The starting design is an antibody Fv set against the strands and a helix of a DUF2922 domain-containing protein from Clostridiaceae. Every structure and outcome here is a computational prediction, untested by experiment.

Target: MEKYLQMVFKTDQDKKVSLRVGVPRDDLDAAEVKTVMDLIIAKNIIHSNAGDLIAVDSAFLVETSTTDLEVAEL

Starting design: VH: QVQLVQSGAEVKKPGASVKVSCKASGYTFTKFFMHWVRQAPGQGLEWMGRIFPGRGLTKYAPRLQDRVTMTRDTSTSTVYMELSSLRSEDTAVYYCARDAYFTGGILYWGQGTTVTVSS VL: DVVMTQSPLSLPVTLGQPASISCKSSQSLKLDGNPDDLNWFQQRPGQSPRRLIYENSRRDSGVPDRFSGSGSGTDFTLKISRVEAEDVGVYYCMQDLEFPETFGQGTRLEIK

Modelled complex:
């Protein structure tokens, strides 16, 4: 089971850039996420081929799971 | 409480220019992209371009890029769209529309501005 | 440009019956690890467009649960489980993953 926060930003080159962080909490507050995303933009600490981050696009709490079908046991 | 109020209807002759305004209220103007979308009578929606008011950065649809200019005035929280060298096929309702926050995409639309180009 | 192709372009429906609108994109709308970047808009007669669905399947606030979006990659569907009179209008899909942003041609929903 994998759980993470996916933050999506818009750049000055008309592109979207995603950032993932691990999240142990189930009660993550949207206002907290917004504050962090605004800080990330303000600090200008993420550089990519897609340009500088300038605006918030979206954010998701993502859960994934993997089930082994055990095909080798057949 | 987000409001986008556009300027009134315009009638223009071919070859003229039109400048439509969109005054924003109810949010931090400089933090959200503003789009312009038009709709010819009986036709679908056409994305024209967008501006980021905080930095004045613009991107225009390739079909229109040589005729459209988008600007903003941060002191009045107003964006402008100017379309030059008007043709009859530019007759449309012109909408400004603000990006969503945290959900992506276009969410809030102005009331529309009818521009009629006739000879 | 990413071409968004809707079908049908005209959709007459009996009140209370389901309706289904297809939207196909000329390229994948996936953003790494994110829901597909597909939006649905409703435009009632004489009104500005209104967003119904974002990220393929998420309803905006105040949108009735009879509206649902599904699909993935390049093939998307908007469903209305029980059409009501207020649902009359034109429905558009839109992508904003790739520049320039593009809309489908629209599907006109009418009560027959």
């Amino acid at each position: 089971m994998e759980k993470y926060l996916q933050m999506v930003f818009k750049t000055d080159q008309d592109k979207k850039v995603s950032l993932r962080v691990g999240v142990p909490r189930d009660d993550l507050d949207a206002a907290e996420v917004k504050t962090v995303m605004d800080l990330i933009i303000a600090k200008n600490i993420i550089h990519s081929n897609a340009g500088d981050l300038i605006a918030v696009d979206s954010a998701f709490l993502v859960e994934t799971s993997t089930t082994d079908l055990e095909v080798a046991e057949l | 409480q987000v409001q986008l109020v556009q300027s009134g209807a315009e009638v223009k002759k071919p070859g003229a220019s039109v400048k439509v305004s969109c005054k924003a209220s109810g949010y931090t103007f400089t933090k959200f992209f503003m789009h312009w979308v038009r709709q010819a009578p009986g036709q679908g929606l056409e994305w024209m371009g967008r501006i980021f008011p905080g930095r004045g950065l613009t991107k225009y649809a390739p079909r229109l890029q040589d005729r459209v200019t988008m600007t903003r005035d941060t002191s009045t929280s107003t964006v402008y769209m100017e379309l030059s060298s008007l043709r009859s096929e530019d007759t449309a309702v012109y909408y400004c529309a603000r990006d969503a926050y945290f959900t992506g995409g276009i969410l809030y639309w102005g009331q529309g501005t009818t521009v009629t180009v006739s000879s | 440009d990413v071409v968004m192709t809707q079908s049908p372009l005209s959709l007459p429906v009996t009140l209370g019956q389901p309706a289904s609108i297809s939207c196909k994109s000329s390229q994948s709308l996936k953003l790494d690890g994110n829901p597909d970047d597909l939006n649905w808009f409703q435009q009632r007669p004489g009104q500005s467009p209104r967003r119904l669905i974002y990220e393929n399947s998420r309803r905006d606030s105040g949108v009735p649960d009879r509206f649902s979006g599904s699909g993935s990659g390049t093939d998307f569907t908007l469903k209305i489980s029980r059409v009501e009179a207020e649902d009359v209008g034109v429905y558009y899909c839109m992508q904003d993953l790739e520049f320039p942003e593009t809309f489908g041609q629209g599907t006109r929903l009418e009560i027959k």

Binder residues are marked HC (heavy chain) or LC (light chain) and numbered sequentially along each chain, not by an antibody scheme; unmarked residues are the target's. The third HC loop lies between the helix around Lys34 and the strand around Asp57, while the other HC loops cover Ile54 and Ala55. The LC meets Gln6, Lys16, Ser18 and Phe60.

Q: HC Tyr101 touches Lys34 and Val56 and hydrogen-bonds to Asp38. HC Phe102 nestles among Ala30, Val33, Lys34, Met37, Val56 and Ala59. What follows from HC Tyr101 to Phe with HC Phe102 to Ser?

A: The variant scores far below the start, and its placement is uncertain. Losing a hydrogen-bonding hydroxyl, a large nonpolar ring, or both could be responsible.

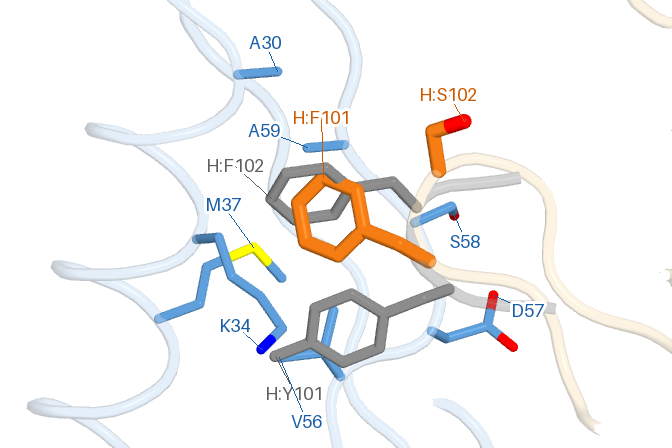
HC Tyr101 to Phe and HC Phe102 to Ser, with old side chains gray, new ones orange, and target residues including Lys34, Met37 and Val56 blue. The close-ups each come from a single predicted structure, whose polar contacts are dashed; the discussion ignores those that don't recur across predictions.

Q: HC Phe52 rests against Ile54 and Ala55. How does HC Phe52 to Tyr fare?

A: It is expected to reduce affinity. No reliable arrangement emerges, but the added hydroxyl may suit this nonpolar patch poorly.

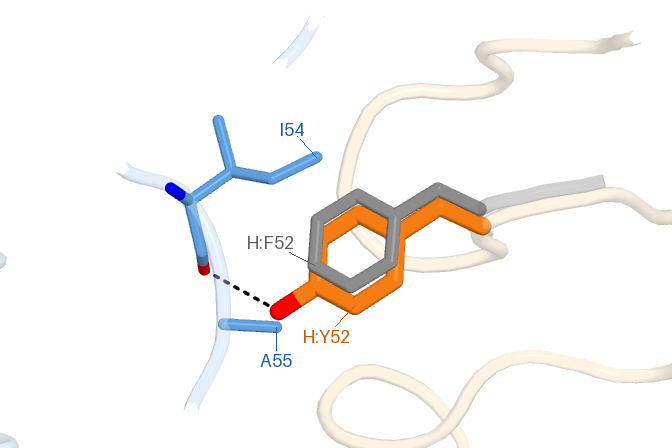
HC Phe52 to Tyr beside Ile54 and Ala55.

Q: HC Thr103 grazes Asp57 and Ser58, and LC Leu31 leans on Lys16. What about HC Thr103 to His with LC Leu31 to Thr?

A: The pair is predicted to be harmful, and its contacts are unresolved. Histidine might crowd the strand, or the shorter threonine might cover less of Lys16.

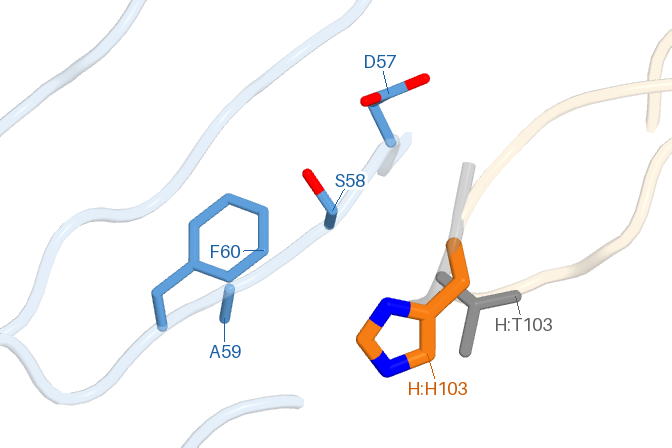
HC Thr103 to His near Asp57, Ser58, Ala59 and Phe60.

Q: HC Phe52 covers Ile54 and Ala55, while LC Glu55 lies against Phe60. What happens with HC Phe52 to Trp plus LC Glu55 to Pro?

A: This variant scores below the start and cannot be placed with confidence. The larger ring may fit badly, or proline may distort its loop.

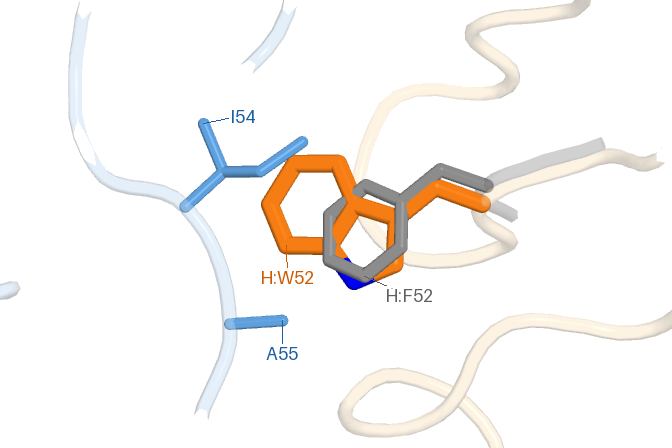
HC Phe52 to Trp next to Ile54 and Ala55.

Q: LC Glu55 to Arg reverses the charge of a side chain touching Phe60. What is the effect?

A: The mutation is expected to enhance affinity greatly, making this the best design so far. Arginine still touches Phe60. Elsewhere, HC Lys59 gains a salt bridge to Asp14 and LC Asp32 a hydrogen bond to Ser18, while HC Arg55 leaves Ile54 and HC Phe102 loses its Val56 contact and its backbone bond to Asp57. Plausibly, a positive group suits the aromatic ring and nearby Asp57 better than an acid does.

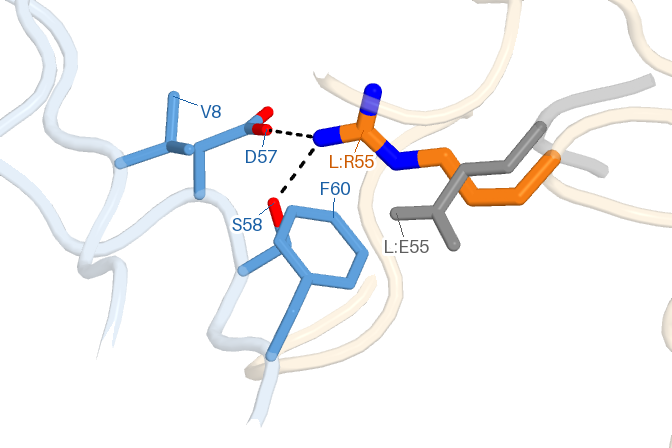
LC Glu55 to Arg with Val8, Asp57, Ser58 and Phe60.

Q: With LC Arg55 carried forward, HC Thr103 skims Asp57 and Ser58, and LC Phe99 has no consistent partner. How do HC Thr103 to Val and LC Phe99 to Tyr perform together?

A: They score below the best design so far. Valine makes a backbone hydrogen bond with Asp57, tyrosine just reaches Asp14, and HC Lys59 loses its salt bridge there. These mixed changes offer no clear explanation.

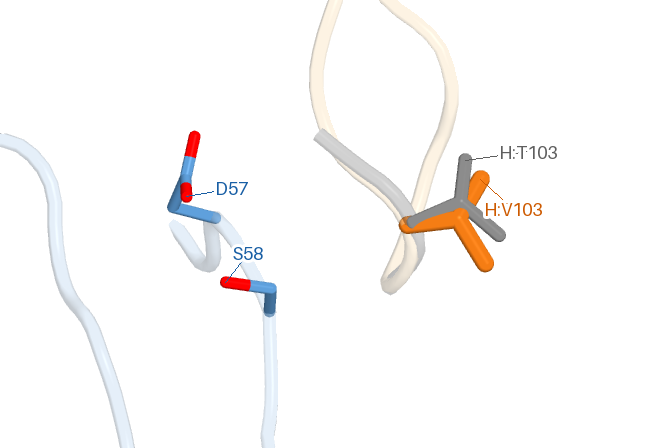
HC Thr103 to Val beside Asp57 and Ser58.

Q: HC Phe33 presses against Lys10. What does HC Phe33 to Gln do?

A: It is predicted to be deleterious. Glutamine hardly reaches Lys10, and HC Arg50 sits less closely against Asp14. A flat ring probably supports the lysine's hydrocarbon stem better than a flexible amide can.

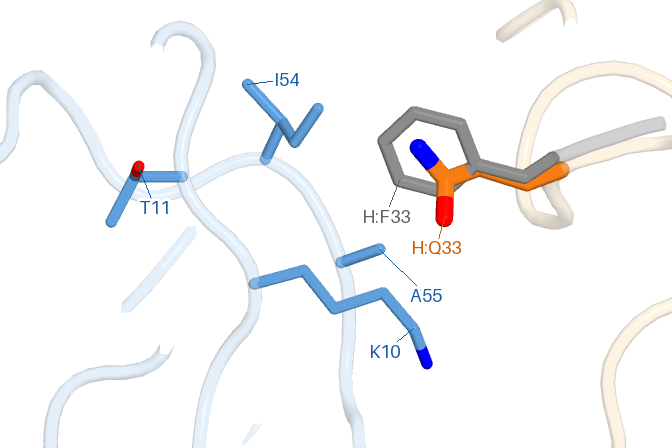
HC Phe33 to Gln near Lys10, Thr11, Ile54 and Ala55.

Q: HC Phe102 contacts Ala30, Val33, Lys34, Met37 and Ala59. LC Asn34 hydrogen-bonds to Gln6 and Ser18 and touches Phe60. What comes of HC Phe102 to Ile with LC Asn34 to Val?

A: Reduced affinity is expected. Isoleucine keeps only Lys34 and Ala59, adding a backbone bond to the latter. Valine touches Gln6, Val8 and Phe60, but the hydrogen bonds from this position and LC Asp32 disappear. Either thinner helix packing or the lost polar network could account for the drop.

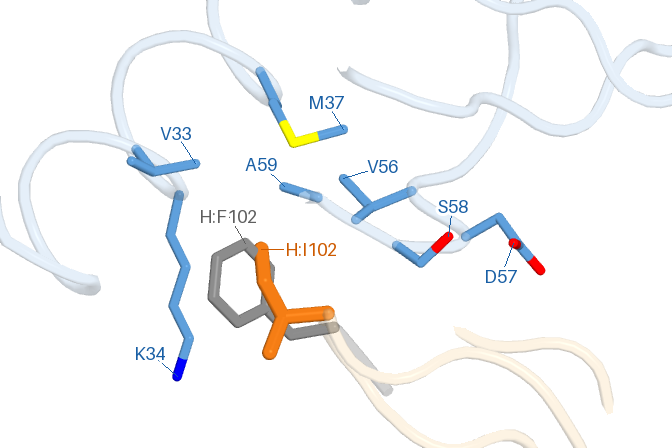
HC Phe102 to Ile among Val33, Lys34, Met37 and Ala59.

Q: HC Thr103 brushes Asp57 and Ser58, and HC Gly104 pairs its backbone with that of Asp57. How does HC Thr103 to Lys with HC Gly104 to Lys compare?

A: It scores far below the best design so far, with no dependable placement. Although Asp57 offers an opposite charge, the loop may lack room for long side chains or need glycine's flexibility.

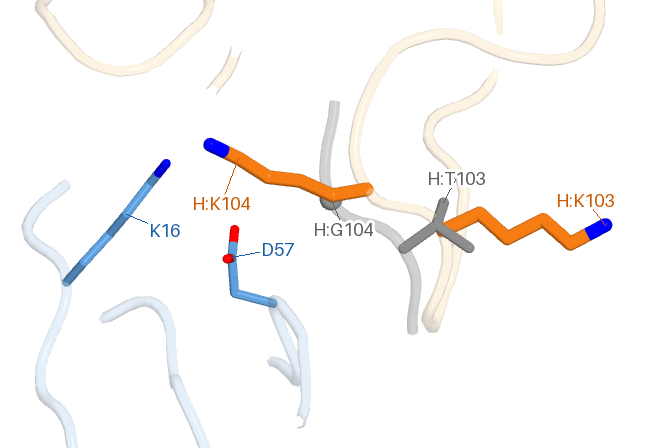
HC Thr103 to Lys and HC Gly104 to Lys near Lys16 and Asp57.

Q: HC Leu57 sits against Asp12, in a target loop. What is predicted for HC Leu57 to His?

A: The mutation is predicted to be harmful. Histidine keeps the contact, but salt bridges from HC Arg55 to Asp12 and HC Lys59 to Asp14 vanish, suggesting that it unsettles its neighbours.

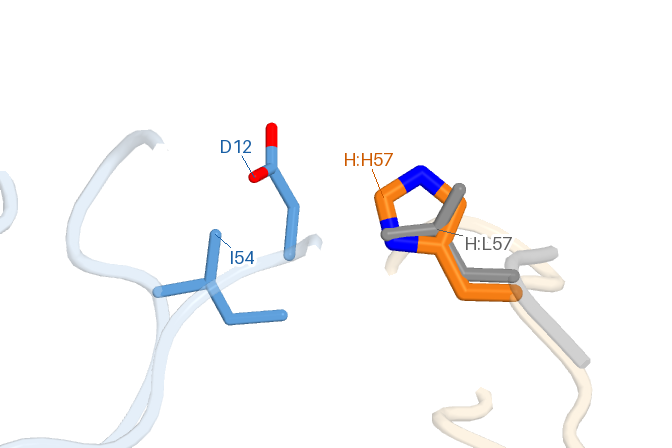
HC Leu57 to His with Asp12 and Ile54.

Q: HC Tyr101 lies along Lys34 and Val56 and hydrogen-bonds to Asp38. Where does HC Tyr101 to Met stand?

A: It scores below the best design so far. Methionine retains only Lys34, although HC Phe102 picks up Val56. Tyrosine's advantage probably lies in combining a broad ring with a hydroxyl for Asp38.

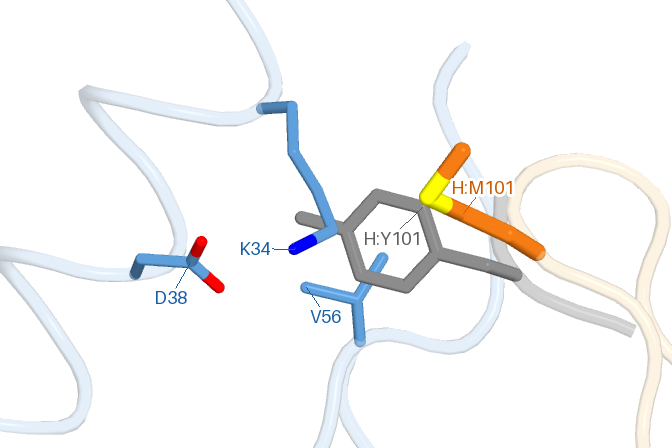
HC Tyr101 to Met beside Lys34, Asp38 and Val56.

Q: HC Phe102 sits between the helix and Ala59, while LC Phe99 makes no lasting contact. What results from HC Phe102 to Leu with LC Phe99 to Leu?

A: The pair is predicted to be beneficial, and both join LC Arg55 in the best design so far. HC Leu102 gives up Met37 but holds Ala30, Val33, Lys34 and Ala59, adding a backbone bond to Ala59. LC Leu99 settles against Asp14, whose salt bridge with HC Lys59 is lost. Leucine may fit either site more comfortably, but neither mutation can be credited alone.

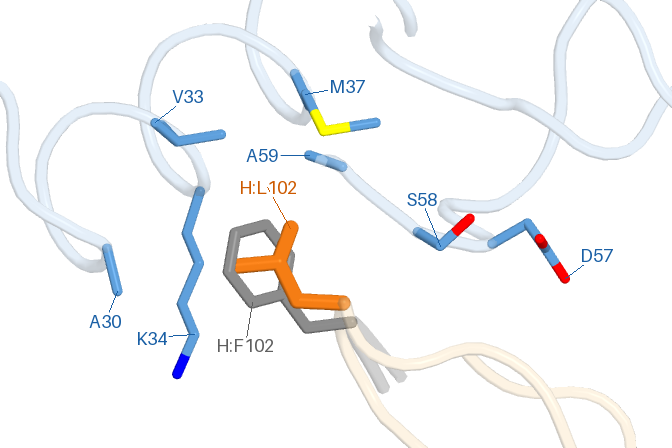
HC Phe102 to Leu among Ala30, Val33, Lys34, Met37 and Ala59.

Q: HC Lys31 forms a salt bridge with Asp38, as HC Asp99 does with Lys10. What about HC Lys31 to Leu plus HC Asp99 to Gly?

A: A large loss of affinity is expected, and the variant's position is unclear. Neither replacement is charged, which suggests that at least one of these bridges matters.

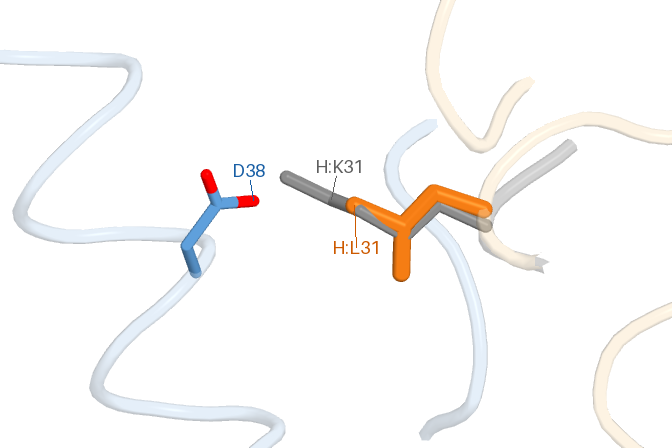
HC Lys31 to Leu near Asp38, with the variant laid onto the earlier design's pose.

Q: HC Asp99 pairs with Lys10, whereas HC Gly105 has no regular target contact. How do HC Asp99 to Arg and HC Gly105 to Tyr fare?

A: They are predicted to be strongly deleterious, leaving no trustworthy contacts to inspect. Arginine probably repels Lys10, and tyrosine may also crowd the loop.

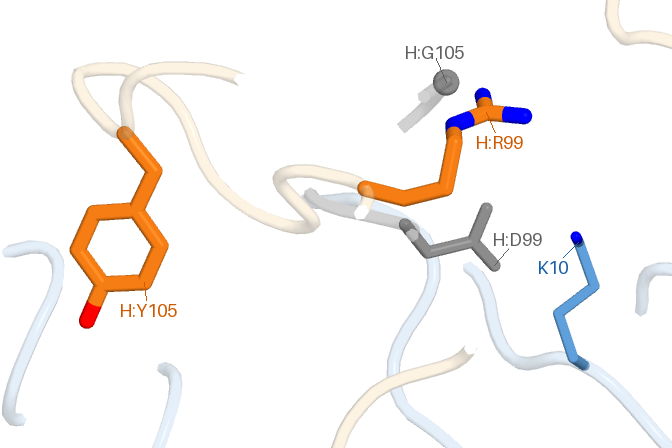
HC Asp99 to Arg and HC Gly105 to Tyr with Lys10.

Q: HC Tyr101 engages Lys34, Val56 and Asp38, and HC Gly104 bonds to the Asp57 backbone. What happens with HC Tyr101 to Asp and HC Gly104 to Glu?

A: The variant scores below the best design so far. Aspartate makes a salt bridge with Lys34 but misses Val56 and Asp38, and glutamate finds no stable partner. HC Leu102 trades Val33 for Val56 and loses its backbone bond to Ala59. The new charge pair apparently cannot repay the lost packing and hydrogen bonds.

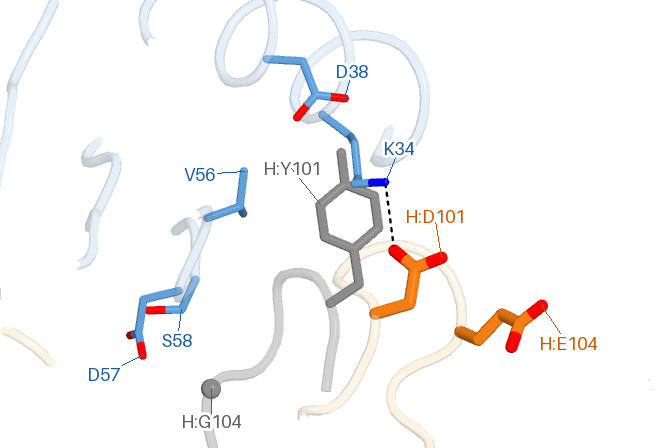
HC Tyr101 to Asp and HC Gly104 to Glu near Lys34, Asp38, Val56 and Asp57.

Q: HC Phe33 and HC Phe52 both cover Ile54 and Ala55, and the former also meets Lys10. What is the effect of HC Phe33 to Asn with HC Phe52 to Tyr?

A: Affinity is expected to fall sharply. Asparagine keeps only a faint contact with Lys10, while tyrosine stays on the patch and hydrogen-bonds to the Ile54 backbone. Single mutations at each position also score lower, so both may contribute.

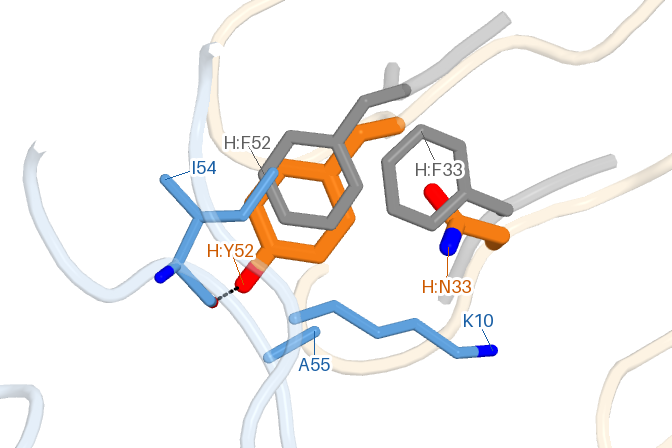
HC Phe33 to Asn and HC Phe52 to Tyr beside Lys10, Ile54 and Ala55.

Q: LC Arg55 now touches Phe60 and hydrogen-bonds to the Ala59 backbone, while HC Gly105 lacks a steady partner. What follows from HC Gly105 to Ala with LC Arg55 to Glu?

A: The combination is predicted to be very harmful, and no convincing complex emerges. Restoring glutamate undoes a large predicted gain and is the likely cause, though alanine may add a cost.

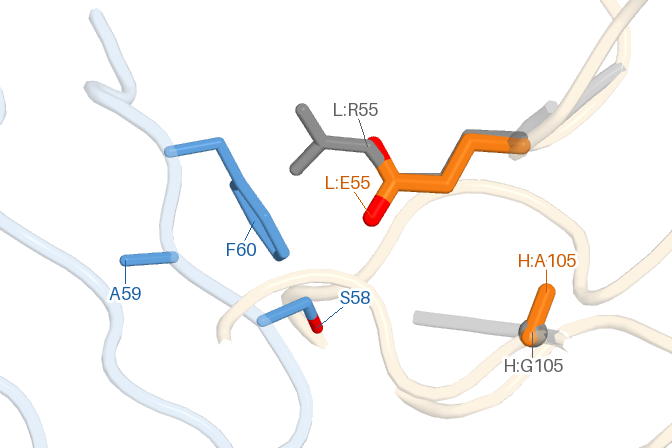
LC Arg55 to Glu and HC Gly105 to Ala near Ser58, Ala59 and Phe60, with the variant superimposed on the earlier design's pose.

Q: LC Pro35 rests on Phe60. How does LC Pro35 to Phe compare?

A: It is predicted to be neutral and is not carried forward. Phenylalanine also meets Phe60, while LC Asp32 gains a hydrogen bond to Gln6 and LC Asn34 loses one to Ser18. These changes may roughly cancel.

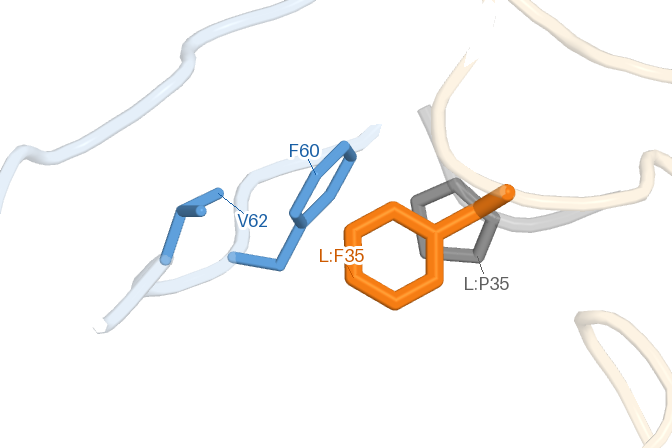
LC Pro35 to Phe beside Phe60 and Val62.

The best design overall combines LC Glu55 to Arg, HC Phe102 to Leu and LC Phe99 to Leu. It scores far above the start, and its interface is predicted with moderate confidence.

Final design: VH: QVQLVQSGAEVKKPGASVKVSCKASGYTFTKFFMHWVRQAPGQGLEWMGRIFPGRGLTKYAPRLQDRVTMTRDTSTSTVYMELSSLRSEDTAVYYCARDAYLTGGILYWGQGTTVTVSS VL: DVVMTQSPLSLPVTLGQPASISCKSSQSLKLDGNPDDLNWFQQRPGQSPRRLIYRNSRRDSGVPDRFSGSGSGTDFTLKISRVEAEDVGVYYCMQDLELPETFGQGTRLEIK

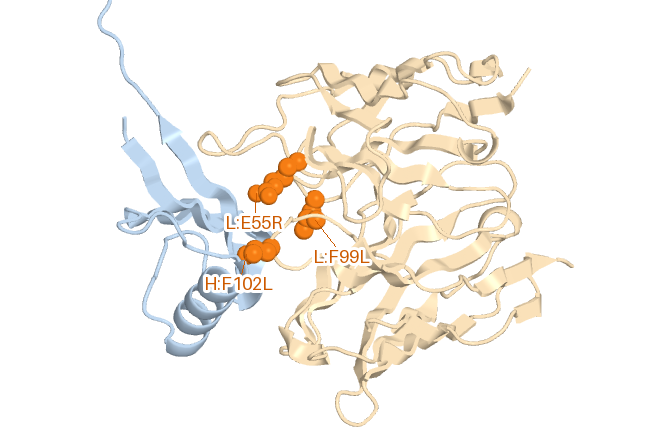
The whole final complex, with the target pale blue, the binder pale orange, and side chains that differ from the start as orange spheres.

Against this target, the predictions favor well-fitted nonpolar side chains surrounded by complementary charges. Single mutations give the clearest evidence: arginine over glutamate at LC 55 beside Phe60, phenylalanine at HC 33 and HC 52 across Lys10, Ile54 and Ala55, tyrosine at HC 101 reaching Asp38, and leucine at HC 57 against Asp12.

Paired mutations support the rest less directly. They favor leucine at HC 102 between helix and strand, leucine at LC 99 by Asp14, and glycine at HC 104 for backbone pairing with Asp57. They also favor keeping the salt bridges from HC Lys31 to Asp38 and HC Asp99 to Lys10, along with the hydrogen bonds of LC Asn34.

The predictions argue against polar replacements for the HC phenylalanines, long charged side chains at HC 104, and a positive charge facing Lys10. An added hydrogen bond or salt bridge is not expected to help reliably when it costs the contacts around it.